# Designing a nanobody against an acyl carrier protein

The target, an acyl carrier protein from Acetobacteraceae: MRLVQENISPAEKGEILSDLAQLFRDVFDDQEIVLGPETTADDIVGWDSMSQVRLAVEIEHRFGVKIKSARMEKLRSVRGILELIGGRSTMVPV

The starting binder, a 116-residue nanobody: EVKLVESGGGLVQPGGSLRLSCAASGSTSRFIFMGWYRQTPGKQRDLVADINIAWPTEYGDSVKGRFTISRDNTKNTVYLQMNSLKPEDTAVYYCYGNSNVENSYWGQGTQVTVSS

This is the structural model for those sequences.
Amino acid sequence: MRLVQENISPAEKGEILSDLAQLFRDVFDDQEIVLGPETTADDIVGWDSMSQVRLAVEIEHRFGVKIKSARMEKLRSVRGILELIGGRSTMVPV
Amino acid sequence: EVKLVESGGGLVQPGGSLRLSCAASGSTSRFIFMGWYRQTPGKQRDLVADINIAWPTEYGDSVKGRFTISRDNTKNTVYLQMNSLKPEDTAVYYCYGNSNVENSYWGQGTQVTVSS
């Protein structure tokens, strides 16, 4: 079971963003991907339903979260992914 | 190059108010996390307030109800309204911003001194 951190340090925030960027680079086979606050799926070459599922699996594994099918649309933006990773509502039984 | 510049610090009496500003040069919507930390000599930097694109705005426990963080959505500028100031709020206040894995920034700090 993963509990949501209430006081995430600046260093931890940097680690989360670094990990997320690398997941994108690996899933989409593009080491030049840079994630910013307004990045969405429309900005990512090669985004399709298979890559979305692969990304979901990698996020669950890397961050210790569970993404319910009703929330899969959150993967389509950096904002949505951060909501999945860090909100108190992301605590799920493992 | 992006730089964070704090302003608005100074000396104020207990119960007074100050408004801190932090402006980012060269950017209009670049930060995922942005906020304020403070530090007294010999201690670690403590969270004061964090505003970000996804998570609820967060305040340090000792400032809740007295301080308010806000952001100008058209600029990468954040403000910290500090009301009902107490001597224990005396510290250097640092602006912090993170836009992605390669771009984390700290400001130079601005001194806030609350003294009668």

The site spans the target's helical residues Pro10, Lys13, Leu17, Arg79 and Leu82, along with loop residues such as Ile8, Gly36 and Pro37. All three of the nanobody's binding loops (CDR1, CDR2 and CDR3) reach it, as does part of the framework. Numbering runs sequentially along each chain and follows no antibody scheme.

Every structure and outcome here is a model's prediction, and none comes from an experiment. Each variant is made from the incumbent, the best design so far, and compared with it. Substitutions are always in the binder.

## CDR1 and CDR2

Q: Does the Ile32Leu, Phe33Tyr variant represent an improvement in binding?

A: No, a large regression is predicted. In the incumbent, Ile32 packs against target Leu17, Gly36 and Pro37, and Phe33 against target Lys13 and Leu17. The variant cannot be placed reliably. Shifted branching or an added hydroxyl may spoil this largely nonpolar fit, but the effects cannot be separated.

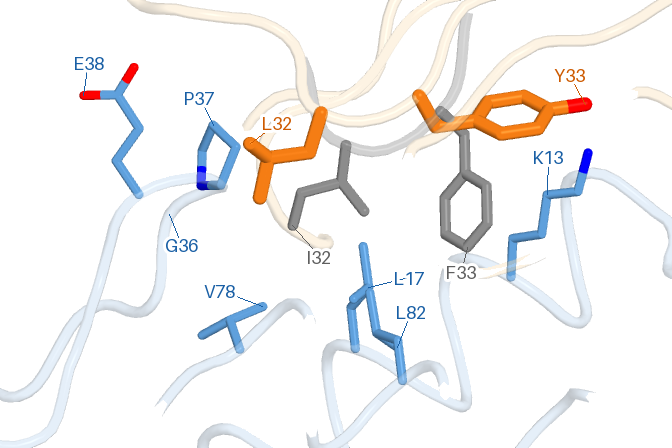
Ile32Leu and Phe33Tyr overlaid on the earlier pose near target Lys13, Leu17 and Pro37, with old side chains gray, new ones orange and target residues blue. The close-ups each come from a single predicted structure, whose polar contacts are dashed; only those that persist from model to model count as bonds in the text.

Q: Does the Ile53Trp, Asn98Trp variant outperform the incumbent?

A: No, it is predicted to underperform badly. Binder Ile53 lies against target Pro37, Arg79 and Leu82, while Asn98 only grazes target Gly14 and Leu17. No convincing complex forms, perhaps because one or both bulky rings lack room.

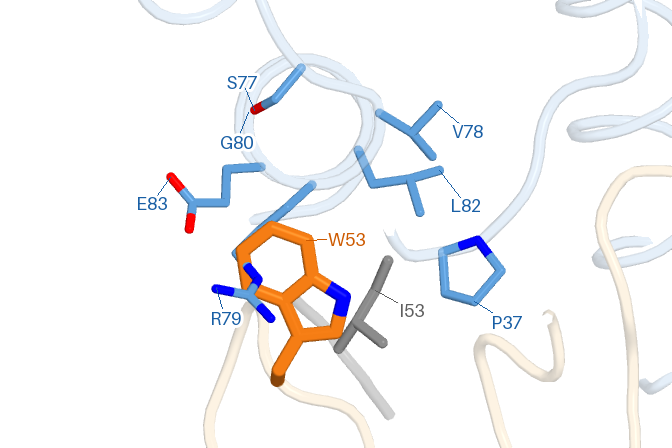
Ile53Trp overlaid on the earlier pose near target Pro37, Arg79 and Leu82.

Q: Should the Glu58Asn variant bind worse than the incumbent?

A: No, it is expected to bind better, and it becomes the incumbent. Glu58 hardly reaches target Glu6 and Asn7, whereas Asn58 hydrogen-bonds to the backbone of Glu6 and to Asn7. A neutral amide plausibly suits this spot better than an acid facing another acid. Elsewhere, binder Ile53 gains packing on target Val78, Tyr96 a hydrogen bond to target Lys13, and Asn98 one to the target's Pro10 backbone.

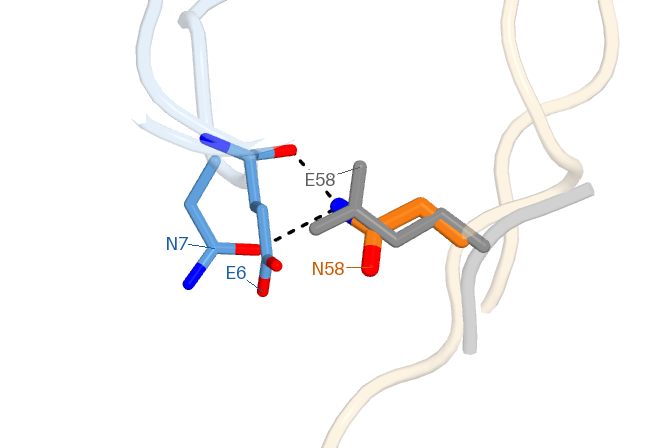
Glu58Asn beside target Glu6 and Asn7.

Q: Do Phe31His and Ala54Arg make the association less stable?

A: Yes, far less stable by prediction, with no trustworthy pose. Binder Phe31 only brushes target Pro37, but Ala54 sits against target Arg79 and Leu82. An arginine there could bring crowding and charge repulsion, though the histidine may also contribute.

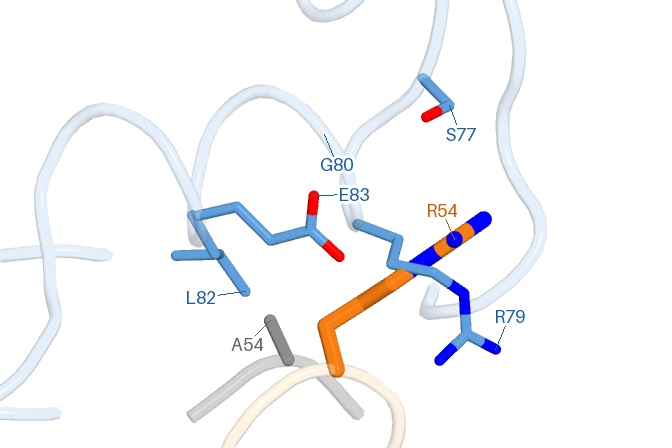
Ala54Arg overlaid on the earlier pose near target Arg79, Leu82 and Glu83.

## CDR3 and its neighbours

Q: Is Arg30Ser with Tyr96Ser worth making?

A: Probably not; binding is predicted to fall sharply, and the placement becomes uncertain. Binder Arg30 skims target Val34 and Pro37, while Tyr96 packs on target Pro10 and hydrogen-bonds to Lys13. Aromatic rings pack well on proline, so losing this one is a plausible cause, although it is not isolated.

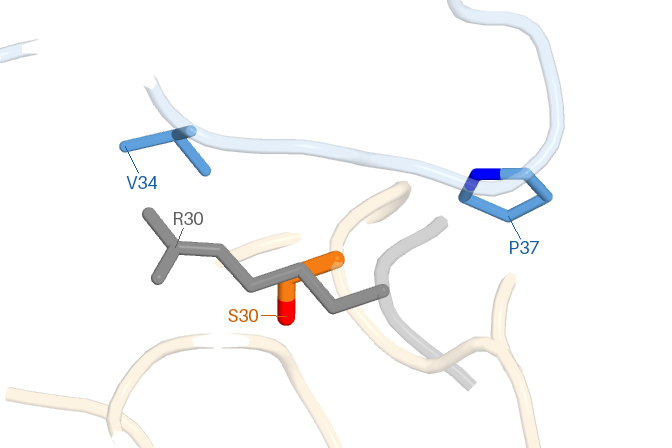
Arg30Ser near target Val34 and Pro37.

Q: Can Arg30Phe be regarded as beneficial for engaging the target?

A: No, it is predicted to be detrimental. Phe30 packs on target Pro37, which the arginine only skims, and binder Leu47 gains contact with target Asn7. However, binder Asn98 loses its hydrogen bond to the target's Pro10 backbone, and Asn100 comes away from target Leu17 and Ala21. The local gain seems to cost more in CDR3 than it brings.

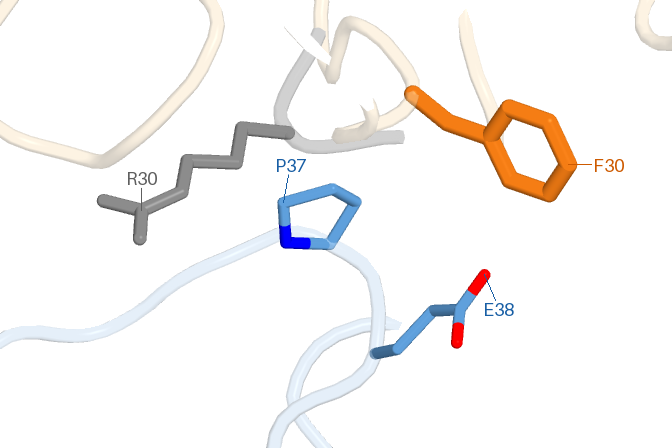
Arg30Phe near target Pro37 and Glu38, with the old binder overlaid on the new pose.

Q: Does the Asn98Phe, Val101Pro variant improve binding?

A: No, the model predicts a major regression and finds no reliable complex. Binder Asn98 hydrogen-bonds to the target's Pro10 backbone and packs on Pro10 and Lys13, while Val101 just grazes target Gly14. Phenylalanine has no polar side-chain group, and proline restricts the backbone, so either could matter.

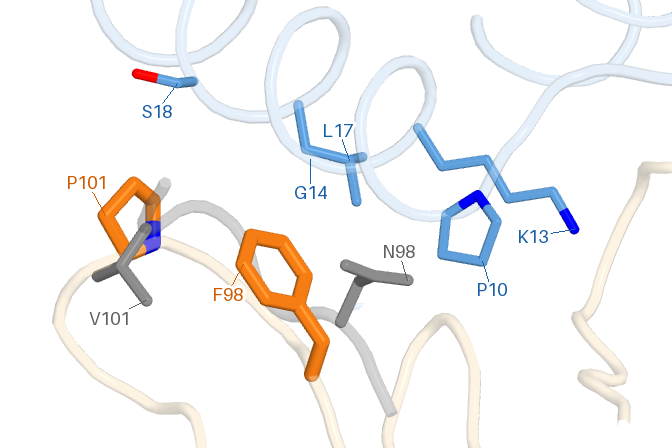
Asn98Phe and Val101Pro near target Pro10, Lys13 and Gly14.

Q: Does the Glu102Asp variant outperform the incumbent?

A: No, it is expected to fall far short, without a dependable pose. Binder Glu102 forms a salt bridge with target Arg25 in the starting design, but in the incumbent it only skims target Gly14 and Ser18. These contacts do not explain why a shorter acid costs so much.

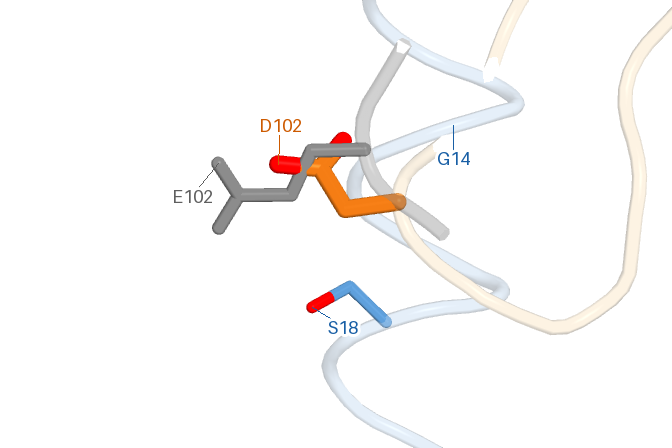
Glu102Asp overlaid on the earlier pose near target Gly14 and Ser18.

## Around the target's Leu17 and Leu82

Q: Should the Ile53Glu variant bind worse than the incumbent?

A: Yes, much worse in the prediction, with no settled placement. Binder Ile53 packs on target Pro37, Val78, Arg79 and Leu82, and makes a backbone hydrogen bond with Arg79. Despite that nearby positive charge, the surface is largely nonpolar, and burying a carboxylate there is probably costly.

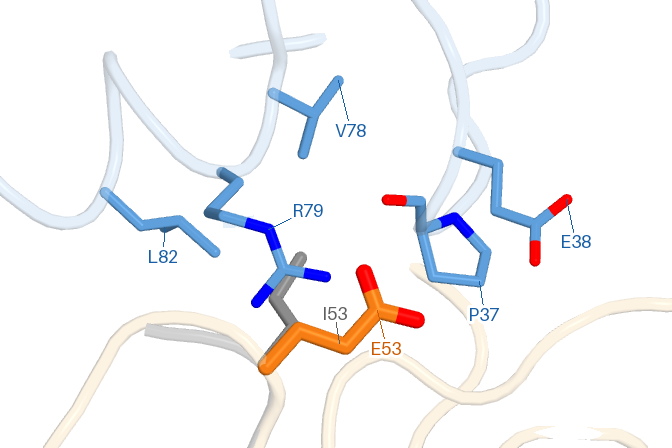
Ile53Glu overlaid on the earlier pose near target Pro37, Val78, Arg79 and Leu82.

Q: Do Ile32Val and Asp50Tyr make the association less stable?

A: Yes, a severe loss of stability is predicted, and no credible pose emerges. Valine shortens the side chain lying on target Leu17, Gly36 and Pro37. Tyrosine removes the charge behind binder Asp50's salt bridge with target Lys13. Either change could be responsible.

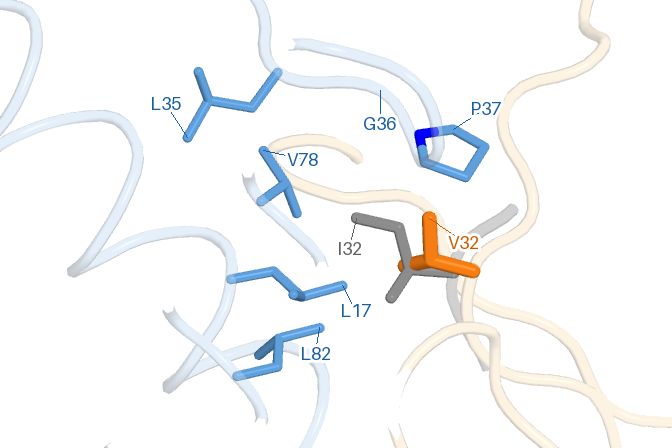
Ile32Val overlaid on the earlier pose near target Leu17, Gly36 and Pro37.

Q: Is Ala54Tyr worth making?

A: Probably not; predicted binding drops steeply. Alanine's methyl group already meets target Arg79 and Leu82, and the tyrosine variant cannot be positioned with confidence. The ring is likely too large for the gap.

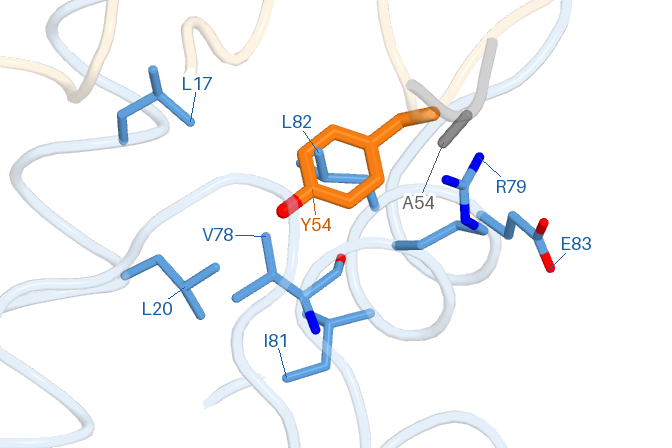
Ala54Tyr overlaid on the earlier pose near target Arg79, Leu82 and Glu83.

Q: Can Ser99His be regarded as beneficial?

A: No, it is modelled as strongly detrimental, leaving no reliable pose. Binder Ser99 makes only glancing contact with target Leu17, which explains little. Histidine might crowd the interface or disturb the shape of CDR3.

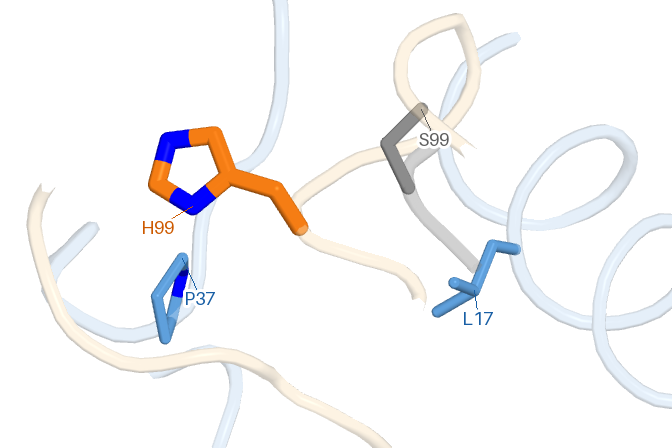
Ser99His near target Leu17 and Pro37.

Q: Does the Ala54Leu variant represent an improvement?

A: No, a large regression is predicted, and the complex is again poorly defined. Leucine is chemically a good partner for target Leu82, which the alanine touches along with Arg79. Together with the tyrosine result, this suggests that size is the obstacle.

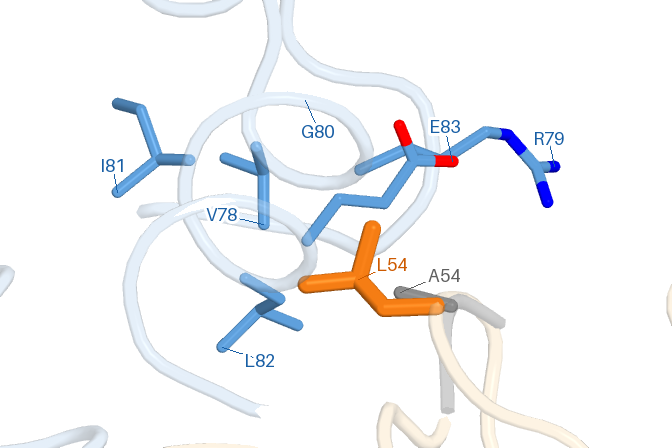
Ala54Leu overlaid on the earlier pose near target Arg79, Leu82 and Glu83.

Q: Does the Ala54Gly, Tyr96Phe variant outperform the incumbent?

A: Yes, it is predicted to bind better, and both substitutions carry forward. Gly54 only brushes target Arg79, Leu82 and Glu83. Phe96 keeps the packing on target Pro10 but gives up the hydrogen bond to Lys13, which gains one from binder Asn52.

Binder Arg30 now packs on target Pro37 and Phe33 on target Leu82, while Ile53 loses its contact with target Val78 and its backbone bond to Arg79. Trimming these side chains may let the binder settle differently, but neither substitution can take the credit alone.

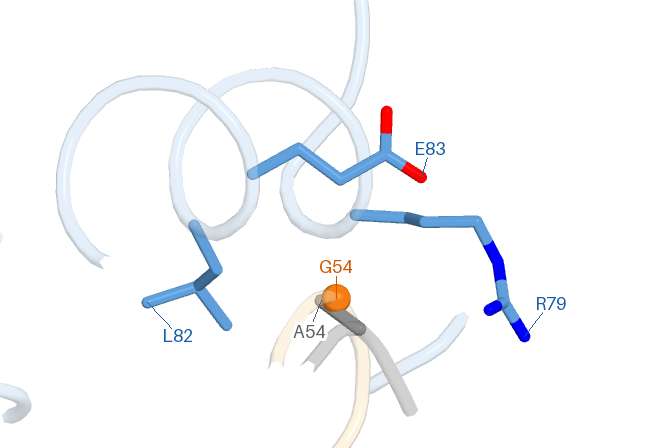
Ala54Gly beside target Arg79, Leu82 and Glu83.

Q: Should the Ile53Val, Val101Pro variant bind worse than the incumbent?

A: No, it is expected to bind better, and it takes over as incumbent. Val53 retains isoleucine's packing on target Pro37, Arg79 and Leu82. Pro101 grazes target Arg25, where valine grazes Gly14 and Ser18. The contacts do not account for the gain, though proline may steady the loop. Its acceptance here hints that Asn98Phe was the trouble in the earlier pairing, albeit in a different background.

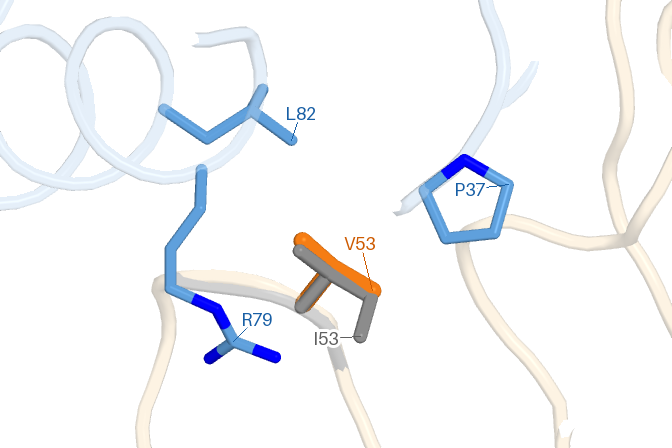
Ile53Val against target Pro37, Arg79 and Leu82.

## The target's Lys13 and the loop leading to Pro37

Q: Do Asp50Thr and Asn58Ser make the association less stable?

A: Yes, much less stable according to the model, which gives no firm pose. Threonine cannot reproduce binder Asp50's salt bridge with target Lys13, and serine may fall short of target Glu6, on which Asn58 now packs. The lost charge is a reasonable but unproven suspect.

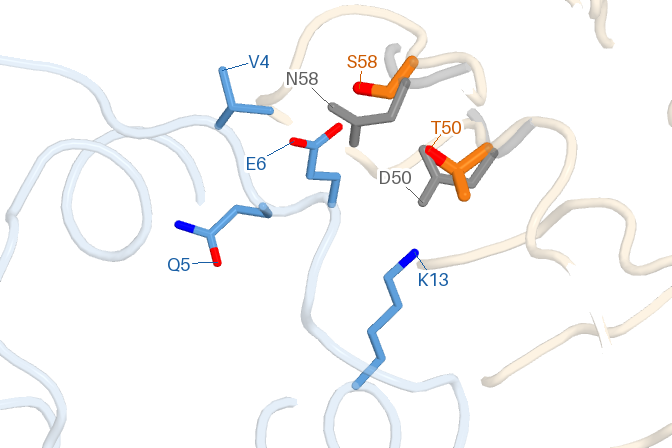
Asp50Thr and Asn58Ser overlaid on the earlier pose near target Glu6 and Lys13.

Q: Is Phe33Leu with Asp50Glu worth making?

A: Probably not; a steep fall in binding is predicted, with no convincing placement. Leucine replaces the ring that spans target Lys13, Leu17 and Leu82. Glutamate keeps the charge that pairs with target Lys13 but lengthens its reach. Similar chemistry appears insufficient at one or both positions.

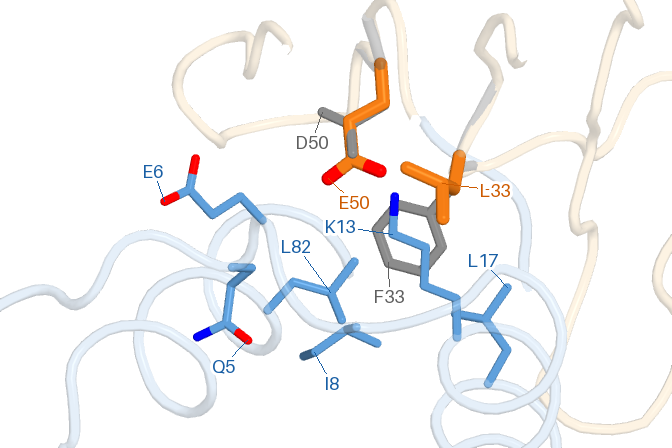
Phe33Leu and Asp50Glu overlaid on the earlier pose near target Lys13, Leu17 and Leu82.

Q: Can Phe31Gly with Ile32Lys be regarded as beneficial?

A: No, the pair is predicted to be highly detrimental, and the pose is unresolved. Lysine puts a charge where Ile32 meets the nonpolar surface of target Leu17, Gly36 and Pro37. Binder Phe31 scarcely touches target Pro37, but glycine there could also loosen CDR1.

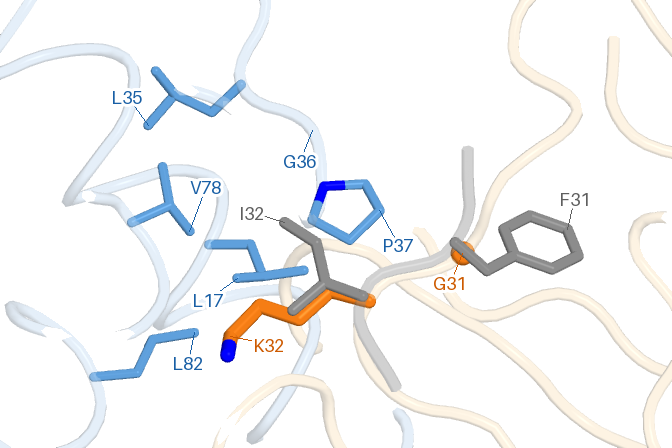
Phe31Gly and Ile32Lys overlaid on the earlier pose near target Leu17, Gly36 and Pro37.

Q: Does the Asn100Gly variant improve binding?

A: No, it is a large predicted regression. Binder Asn100 hydrogen-bonds to target Arg25 and the Leu35 backbone, and packs on Val34 and Leu35. Gly100 merely brushes target Leu17 and Leu35. Binder Pro101 gains packing on target Leu17, but Phe33 leaves target Leu82 and Asn98 loses its bond to the target's Pro10 backbone. The amide appears to anchor CDR3.

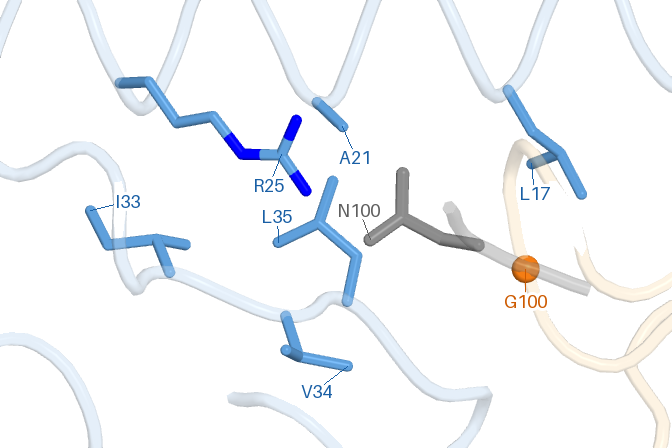
Asn100Gly near target Leu17, Arg25, Val34 and Leu35.

## What this target wants from a binder

The best design carries Ile53Val, Ala54Gly, Glu58Asn, Tyr96Phe and Val101Pro. It is predicted to bind far better than the start, with moderate confidence in its interface.

Its sequence: EVKLVESGGGLVQPGGSLRLSCAASGSTSRFIFMGWYRQTPGKQRDLVADINVGWPTNYGDSVKGRFTISRDNTKNTVYLQMNSLKPEDTAVYYCFGNSNPENSYWGQGTQVTVSS

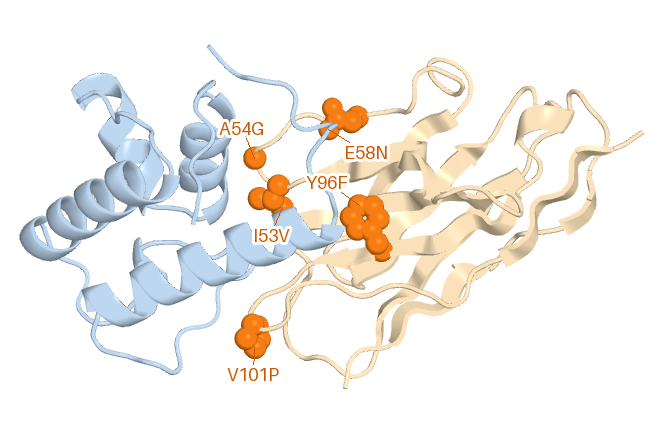
The whole final complex, with the target pale blue, the binder pale orange and the side chains that differ from the start as orange spheres.

The predictions favor closely fitted nonpolar side chains at the centre. Binder Ile32, Phe33 and Val53 together cover target Leu17, Pro37 and Leu82, while binder Tyr37, Phe96 and Trp106 surround target Pro10. Binder Trp55, never varied, packs on residues including target Ile8, Ile16 and Leu82 and hydrogen-bonds to the Leu82 backbone.

They also favor well-placed polar partners. Binder Asp50 and Asn52 engage target Lys13, Asn98 the target's Pro10 backbone, and Asn100 target Arg25 and Leu35. Binder Arg30 forms a salt bridge with target Glu38, and neutral Asn58 suits the region around target Glu6.

The predictions argue against side chains larger than alanine at binder position 54, an acid at 53, and removing the amide at 100. Changes at 32, 33, 50 and 98 also fare poorly, though only paired substitutions test them. Light contact is no guarantee of freedom, as the predicted losses from Ser99His and Glu102Asp show.